Q: What chemical problem does this site on Chromobox protein 3-like, from Aphis, pose for a binder?

A: The site is mostly helical, with aliphatic and aromatic side chains interspersed among charged ones. A binder has to cover greasy surface while leaving those charges either partnered or in water. All the structures and binding effects discussed here are computed, not measured.

Q: The target sequence, possibly a single domain of the protein, is: MGNRKKYIFDPHKDPFINGYKCGLRPRAILAVVKIRGSRYCIMKWKGTEDASFVKYTFARDKFPVIVIKFYEQLAIQLQRE

The starting binder, a nanobody, is: QVKLQESGGGLVQPGGSLRLSCASSVPLSRFHFFGWYRQAPGKQRELVAGIISPRDTAYADSVKGRFTISRDDAKNTVFLQMNSLTTEDTAVYYCNAISERDGIPSAYWGQGTQVTVSS

In silico complex, binder last:
Amino acid sequence: MGNRKKYIFDPHKDPFINGYKCGLRPRAILAVVKIRGSRYCIMKWKGTEDASFVKYTFARDKFPVIVIKFYEQLAIQLQRE
Amino acid sequence: QVKLQESGGGLVQPGGSLRLSCASSVPLSRFHFFGWYRQAPGKQRELVAGIISPRDTAYADSVKGRFTISRDDAKNTVFLQMNSLTTEDTAVYYCNAISERDGIPSAYWGQGTQVTVSS
């Protein structure tokens, strides 16, 4: 990938920066949260320790396996309680 | 109040097919996720198939191409079509659904249905 600066991943400047659009691939969803009525994933990305917020509907449509993995683990965690 | 009830398990020969159903006491739109899990004796429960929308599904590698998860919102039912069954598919199959309210998730499980694949 040519790093032409249009896709610099810097969640410290923009916590809502979409790592996929920066050329990163998702690693895992840490949580799903609501922010002012919209649902977001807290997304960890491969190649960095930084996370960013990604709209839930974007993650659902682009990375359904990652979303399903999050719910799979959540279901097991909630069963133990 | 929310109840999930599995049906459709049973005894089948290798190469056969079964269709599992998971009936919900409430509309499926109340949930963000449905999963079919299975647990064989002495093994951990594993996700077999998950669905978050009619087009957004995922499968364990061991069942890809043989199993299909689907949902019928009008019938409040989630299905698992199981084709080309082998003895390795023998397990209790559990339906799971997850809802979320104000950031607090709840998980619901059925009681399970036995699938036995034996010649």

How are changes described?

A: Numbering runs sequentially along each chain, without an antibody numbering scheme. Each step changes one binder residue and is compared with the parent, the best design up to that point.

Q: In the binder's CDR2, Gly50 only grazes the target's Ile68. If p.Gly50Ile were adopted, would it be worth keeping?

A: No, predicted binding declines sharply. The variant has no reliable placement on the target. Glycine has no side chain, so a branched one probably takes up room needed for close approach.

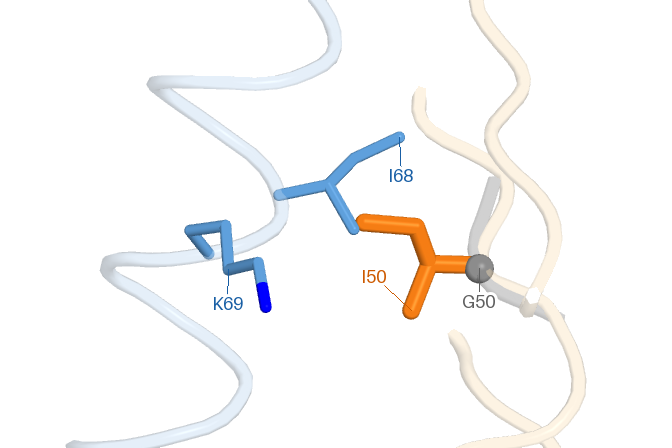
The p.Gly50Ile variant laid onto the parent's pose near target Ile68 and Lys69, with the old residue gray, the new one orange and target residues blue. The close-ups each come from a single predicted structure, whose polar contacts are dashed; a bond that most other predictions lack is treated as absent in the text.

Q: Asn96, at the base of the binder's CDR3, lightly brushes the target's Ala75. Does p.Asn96Trp enhance binding?

A: No, it greatly reduces predicted binding. No dependable complex emerges, perhaps because the large indole cannot fit against the helix.

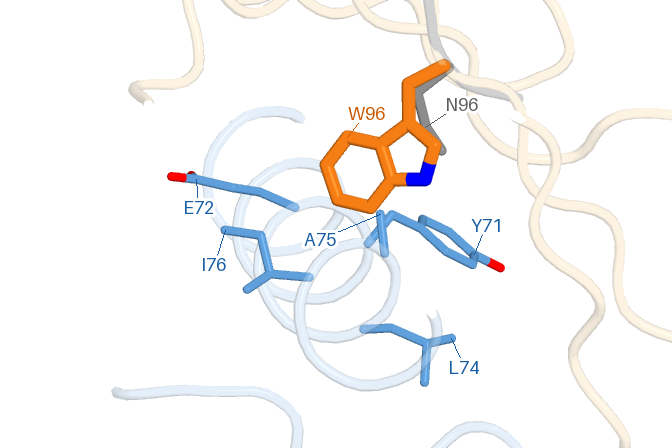
The p.Asn96Trp variant laid onto the parent's pose, with target Tyr71, Glu72 and Ala75.

Q: The binder's CDR2 Asp56 rests on the target's Pro64, close to the like charge of its Asp61. How does p.Asp56Trp alter the interaction?

A: The predicted interaction is diminished, and the binding geometry becomes uncertain. Removing a possible repulsion is not enough here; tryptophan may bring too much bulk.

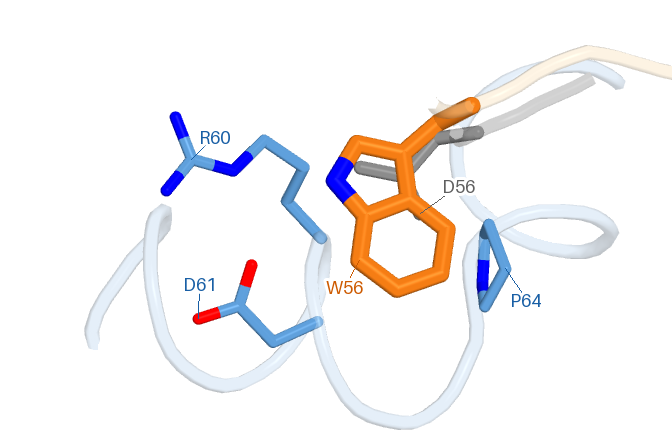
A close-up of p.Asp56Trp with target Arg60, Asp61 and Pro64.

Q: Ser106 in the binder's CDR3 just reaches the target's Leu78. Would you keep p.Ser106Thr or drop it?

A: Either way; predicted binding hardly shifts, so the parent stays. Threonine makes the same marginal contact, and its extra methyl apparently finds little to cover.

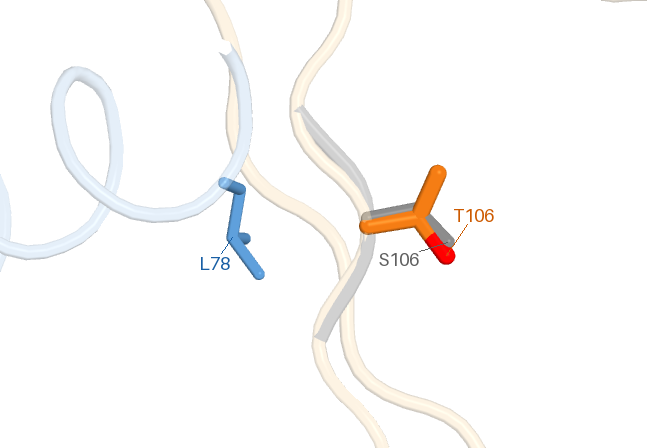
A close-up of p.Ser106Thr with target Leu78.

Q: The binder's CDR1 Phe33 lies against the target's Ile68 and Tyr71. Does p.Phe33Tyr bind less or more avidly than the parent?

A: More avidly, by prediction, and it becomes the parent. Tyrosine keeps both contacts, while the binder's framework Tyr37 loses a hydrogen bond to the backbone of target Glu72. The new hydroxyl may suit a partly polar setting, but the contacts do not explain the gain.

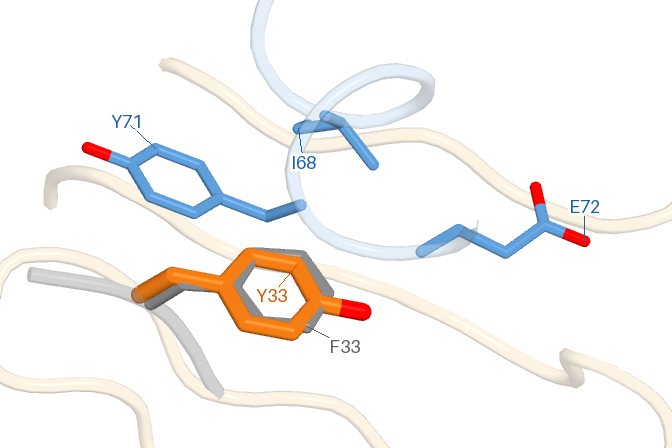
A close-up of p.Phe33Tyr with target Ile68, Tyr71 and Glu72.

Q: With Tyr33 in place, take the binder's Gly50 again, at the fringe of target Ile68. Would p.Gly50Tyr be worth adopting?

A: No, predicted binding falls steeply, and the variant finds no convincing position. An aromatic ring fares like the branched isoleucine, which suggests a shortage of space.

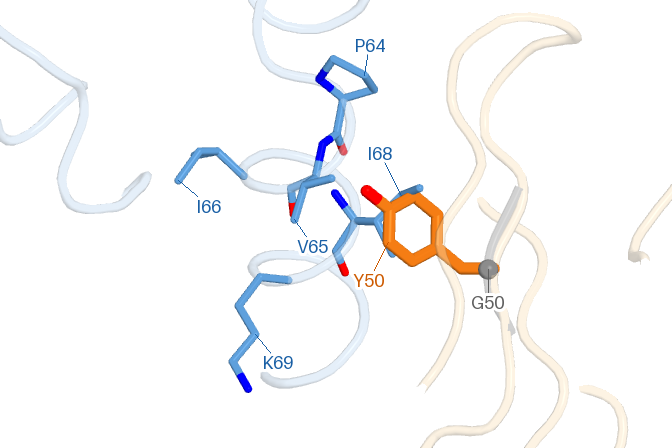
The p.Gly50Tyr variant laid onto the parent's pose, with target Val65, Ile68 and Lys69.

Q: Glu100 in the binder's CDR3 forms a salt bridge with Arg39, on a target strand. Does p.Glu100Ser enhance binding?

A: No, computed binding is much weaker, with no trustworthy arrangement of the two chains. Serine is short and neutral, so it cannot replace an ion pair that probably anchors this loop.

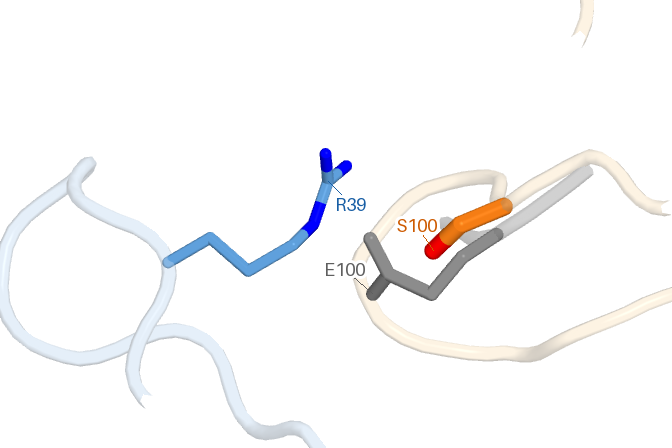
A close-up of p.Glu100Ser with target Arg39.

Q: How does p.Gly50Asp alter the interaction, at the binder glycine that skims target Ile68?

A: The predicted interaction is greatly diminished, and the binder's placement is again unresolved. Aliphatic, aromatic and acidic replacements all fare poorly, so the likely need is for minimal size, or for a backbone shape that glycine permits.

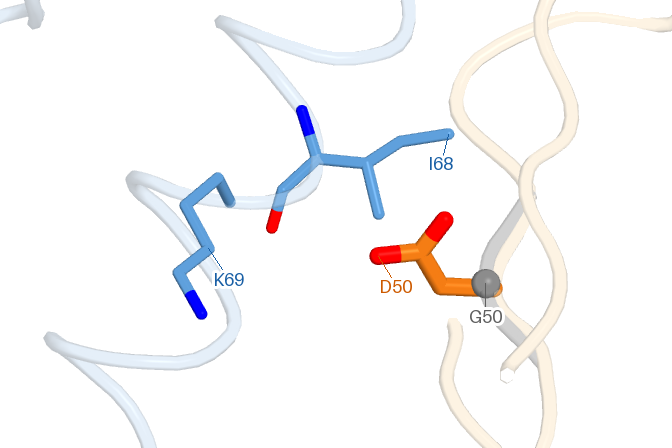
The p.Gly50Asp variant laid onto the parent's pose, with target Ile68 and Lys69.

Q: Back at the binder's Asn96, in slight contact with target Ala75, would you keep or drop p.Asn96His?

A: Drop it; predicted binding suffers badly. The complex cannot be modelled with assurance. Even a small, polar ring fares like tryptophan, so this spot may be tight, or asparagine may support the loop's shape.

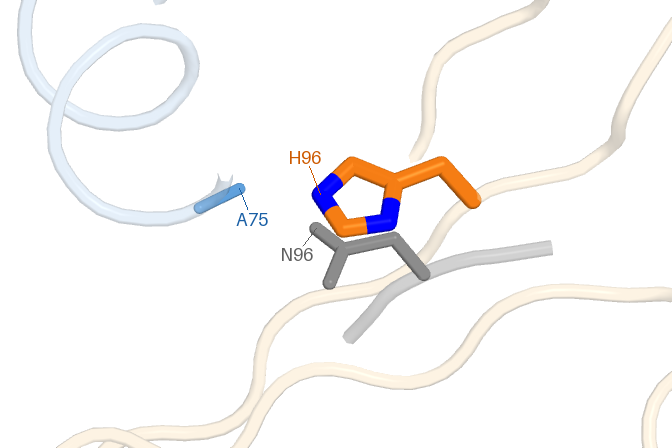
A close-up of p.Asn96His with target Ala75.

Q: The binder's CDR3 Ile98 nestles against the target's Tyr71, Leu74 and Ala75. Does p.Ile98Glu bind less or more avidly than the parent?

A: Far less avidly in the prediction, which yields no settled complex. Glutamate probably loses the close nonpolar fit, and would have to shed water from its charge against a greasy patch.

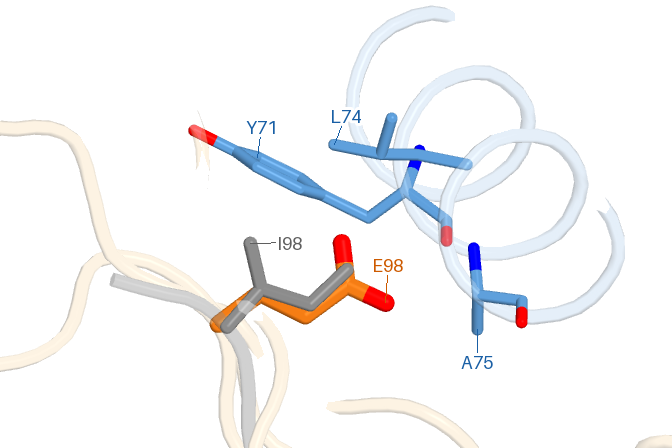
A close-up of p.Ile98Glu with target Tyr71, Leu74 and Ala75.

Q: Gly103 in the binder's CDR3 has no consistent contact with the target. Would p.Gly103Arg be worth keeping?

A: No, predicted binding declines. Arginine does form a hydrogen bond to the backbone of target Lys34. That may be too little to pay for restricting the loop or bringing a positive charge near a lysine.

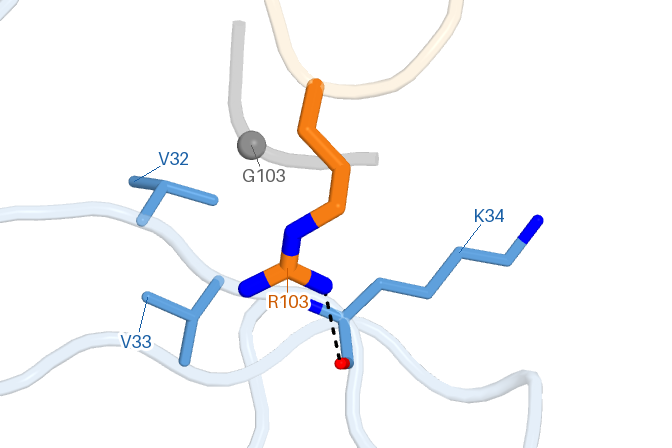
A close-up of p.Gly103Arg with target Val32, Val33 and Lys34.

Q: Return to the binder's Glu100, the salt-bridge partner of target Arg39. Does p.Glu100Ile enhance binding?

A: No, it reduces predicted binding, though less severely than serine. Isoleucine settles against the target's Val32 and Phe70. Those nonpolar contacts seem to compensate only partly for the lost ion pair.

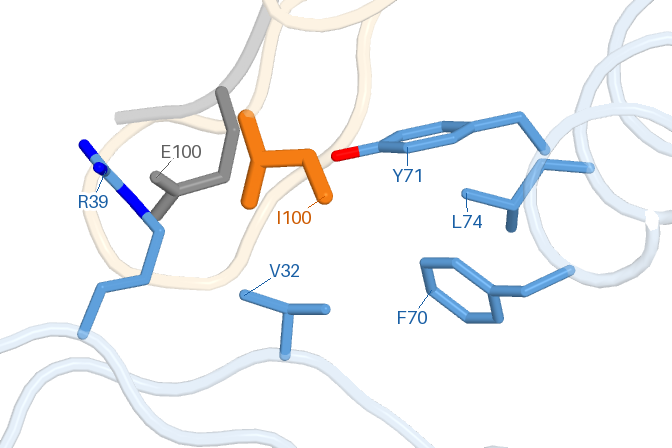
A close-up of p.Glu100Ile with target Val32, Arg39 and Phe70.

Q: The binder's CDR2 Thr57 makes glancing contact with target Ile68. How does p.Thr57Val alter the interaction?

A: It leaves the predicted interaction essentially unaltered, and the parent is retained. Valine has nearly the same shape and the same faint contact, suggesting that the hydroxyl matters little.

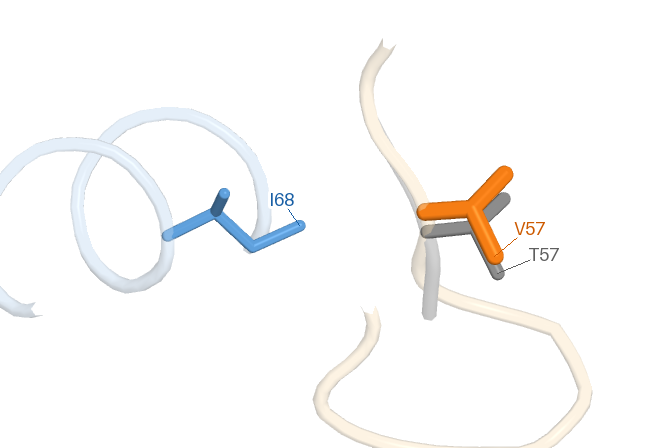
A close-up of p.Thr57Val with target Ile68.

Q: The binder's Ile98 still sits on target Tyr71, Leu74 and Ala75. Would you keep p.Ile98Tyr or drop it?

A: Drop it; expected binding is much poorer, and no credible docking results. With both glutamate and tyrosine disfavored, the patch seems to need a compact, nonpolar shape.

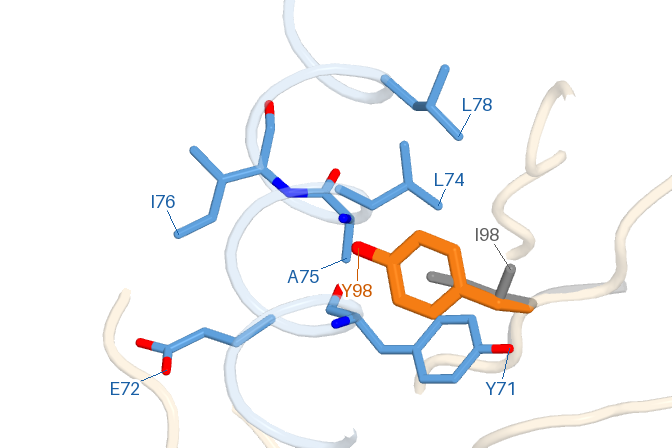
The p.Ile98Tyr variant laid onto the parent's pose, with target Tyr71, Leu74, Ala75 and Leu78.

Q: Ala58 in the binder's CDR2 leans on target Ile68. Does p.Ala58Met bind less or more avidly than the parent?

A: About equally avidly, as modelled, so alanine stays. Methionine reaches the target's Val65 and Lys69 as well as Ile68. Elsewhere, binder Arg45 meets target Gln79, while binder Ile52 loses touch with target Arg60. The gains and losses may simply cancel.

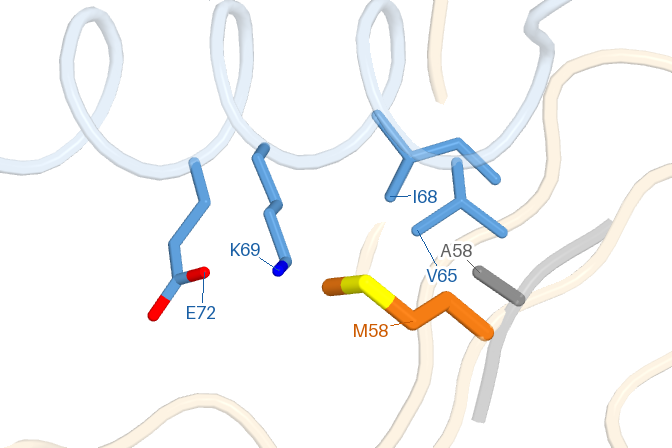
A close-up of p.Ala58Met with target Val65, Ile68 and Lys69.

Q: The binder's CDR2 Ile52 touches the target's Arg60, Pro64, Val67 and Ile68. Would p.Ile52Lys be worth adopting?

A: No, predicted binding drops heavily, leaving the binder without a well-defined position. Lysine probably puts a long, charged side chain into a confined, largely nonpolar spot, and target Arg60 could repel it.

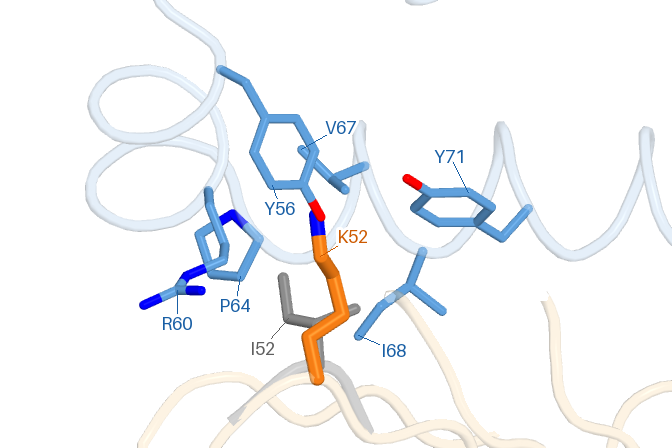
The p.Ile52Lys variant laid onto the parent's pose, with target Arg60, Pro64, Val67 and Ile68.

Q: Does p.Ile52Glu, placing the opposite charge among those same target residues, enhance binding?

A: No, it too greatly reduces predicted binding, and no reliable complex forms in the model. Although glutamate could in principle pair with target Arg60, the site appears to reject a long side chain bearing either charge.

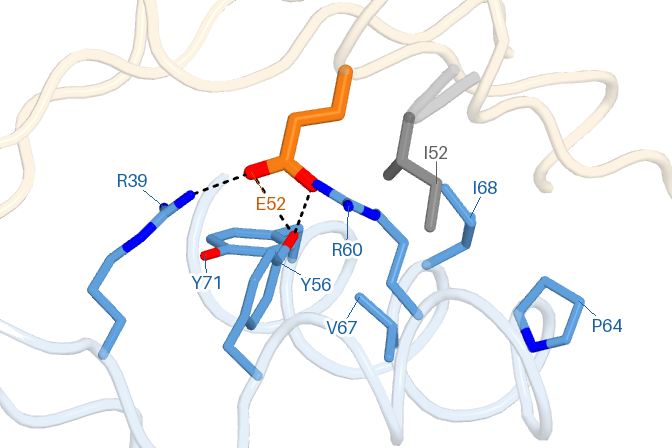
A close-up of p.Ile52Glu with target Arg60, Pro64, Val67 and Ile68.

Q: In the current parent, the binder's CDR1 His32 contacts the target's Arg39 and Tyr71. How does p.His32Leu alter the interaction?

A: The predicted interaction is enhanced, and this variant becomes the parent. Leucine touches the same residues. Its nonpolar side chain may suit the tyrosine ring and the arginine's hydrocarbon stem better than a polar imidazole does.

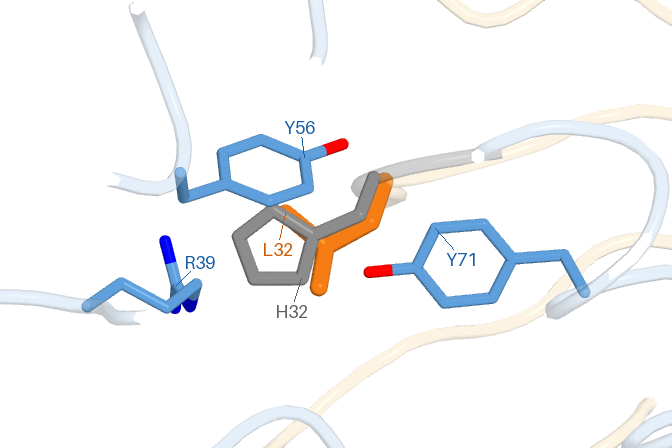
A close-up of p.His32Leu with target Arg39, Tyr56 and Tyr71.

Q: The binder now carries Leu32 and Tyr33, with Ile52 still against target Arg60, Pro64, Val67 and Ile68. Would you keep p.Ile52Val or drop it?

A: Keep it; predicted binding improves greatly, making this the new parent. Valine retains the contacts with target Arg60 and Ile68 but gives up Pro64 and Val67. Lost contacts do not themselves explain a gain. Possibly the smaller side chain relieves crowding while staying nonpolar, which also fits the poor showing of lysine and glutamate.

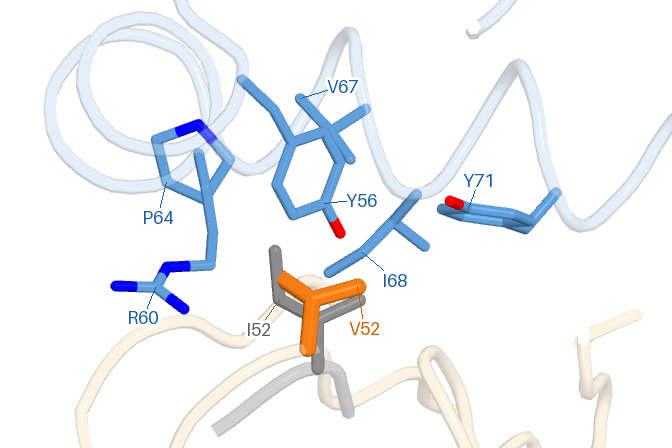
A close-up of p.Ile52Val with target Arg60, Pro64, Val67 and Ile68.

Q: Which design is best overall?

A: The one combining p.His32Leu, p.Phe33Tyr and p.Ile52Val. It is predicted to bind far better than the starting nanobody, and its interface is modelled with confidence.

Its sequence is: QVKLQESGGGLVQPGGSLRLSCASSVPLSRFLYFGWYRQAPGKQRELVAGIVSPRDTAYADSVKGRFTISRDDAKNTVFLQMNSLTTEDTAVYYCNAISERDGIPSAYWGQGTQVTVSS

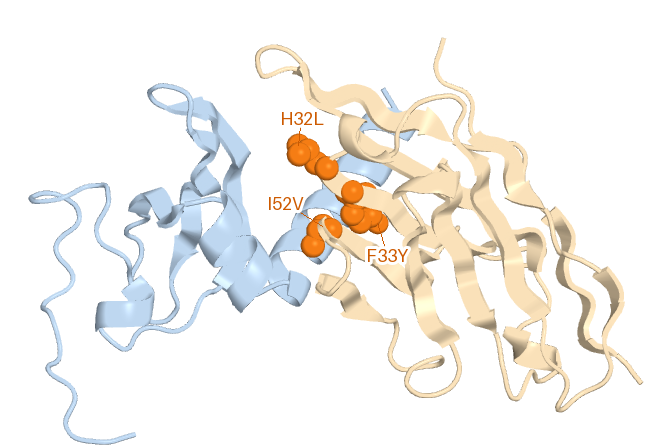
The whole final complex, with the target pale blue, the binder pale orange and the side chains that differ from the start as orange spheres.

Q: What does this target want from a binder?

A: The predictions favor a close, mostly nonpolar fit along the helical surface. On the binder, that means a small branched Val52 against target Arg60 and Ile68, Tyr33 over target Ile68 and Tyr71, and nonpolar Leu32 against target Arg39 and Tyr71. Binder Ile98 supplies a compact aliphatic side chain for target Tyr71, Leu74 and Ala75, while an acid at binder position 100 pairs with target Arg39.

The modelled interface extends through binder Pro105 and Ala107 on target Leu78, and through framework Leu47 on target Glu72 and Trp109 on target Ala75 and Gln79. No step tests those positions. The changes tried at binder positions 57, 58 and 106 make little predicted difference.

Within the binder, the predictions argue against enlarging Gly50, putting rings at 96 or 98, placing charges at 52 or 98, and removing the acid at 100. They also disfavor tryptophan at 56 and arginine at 103. Overall, they favor side chains that match the available space and polarity over those that merely add bulk or contacts.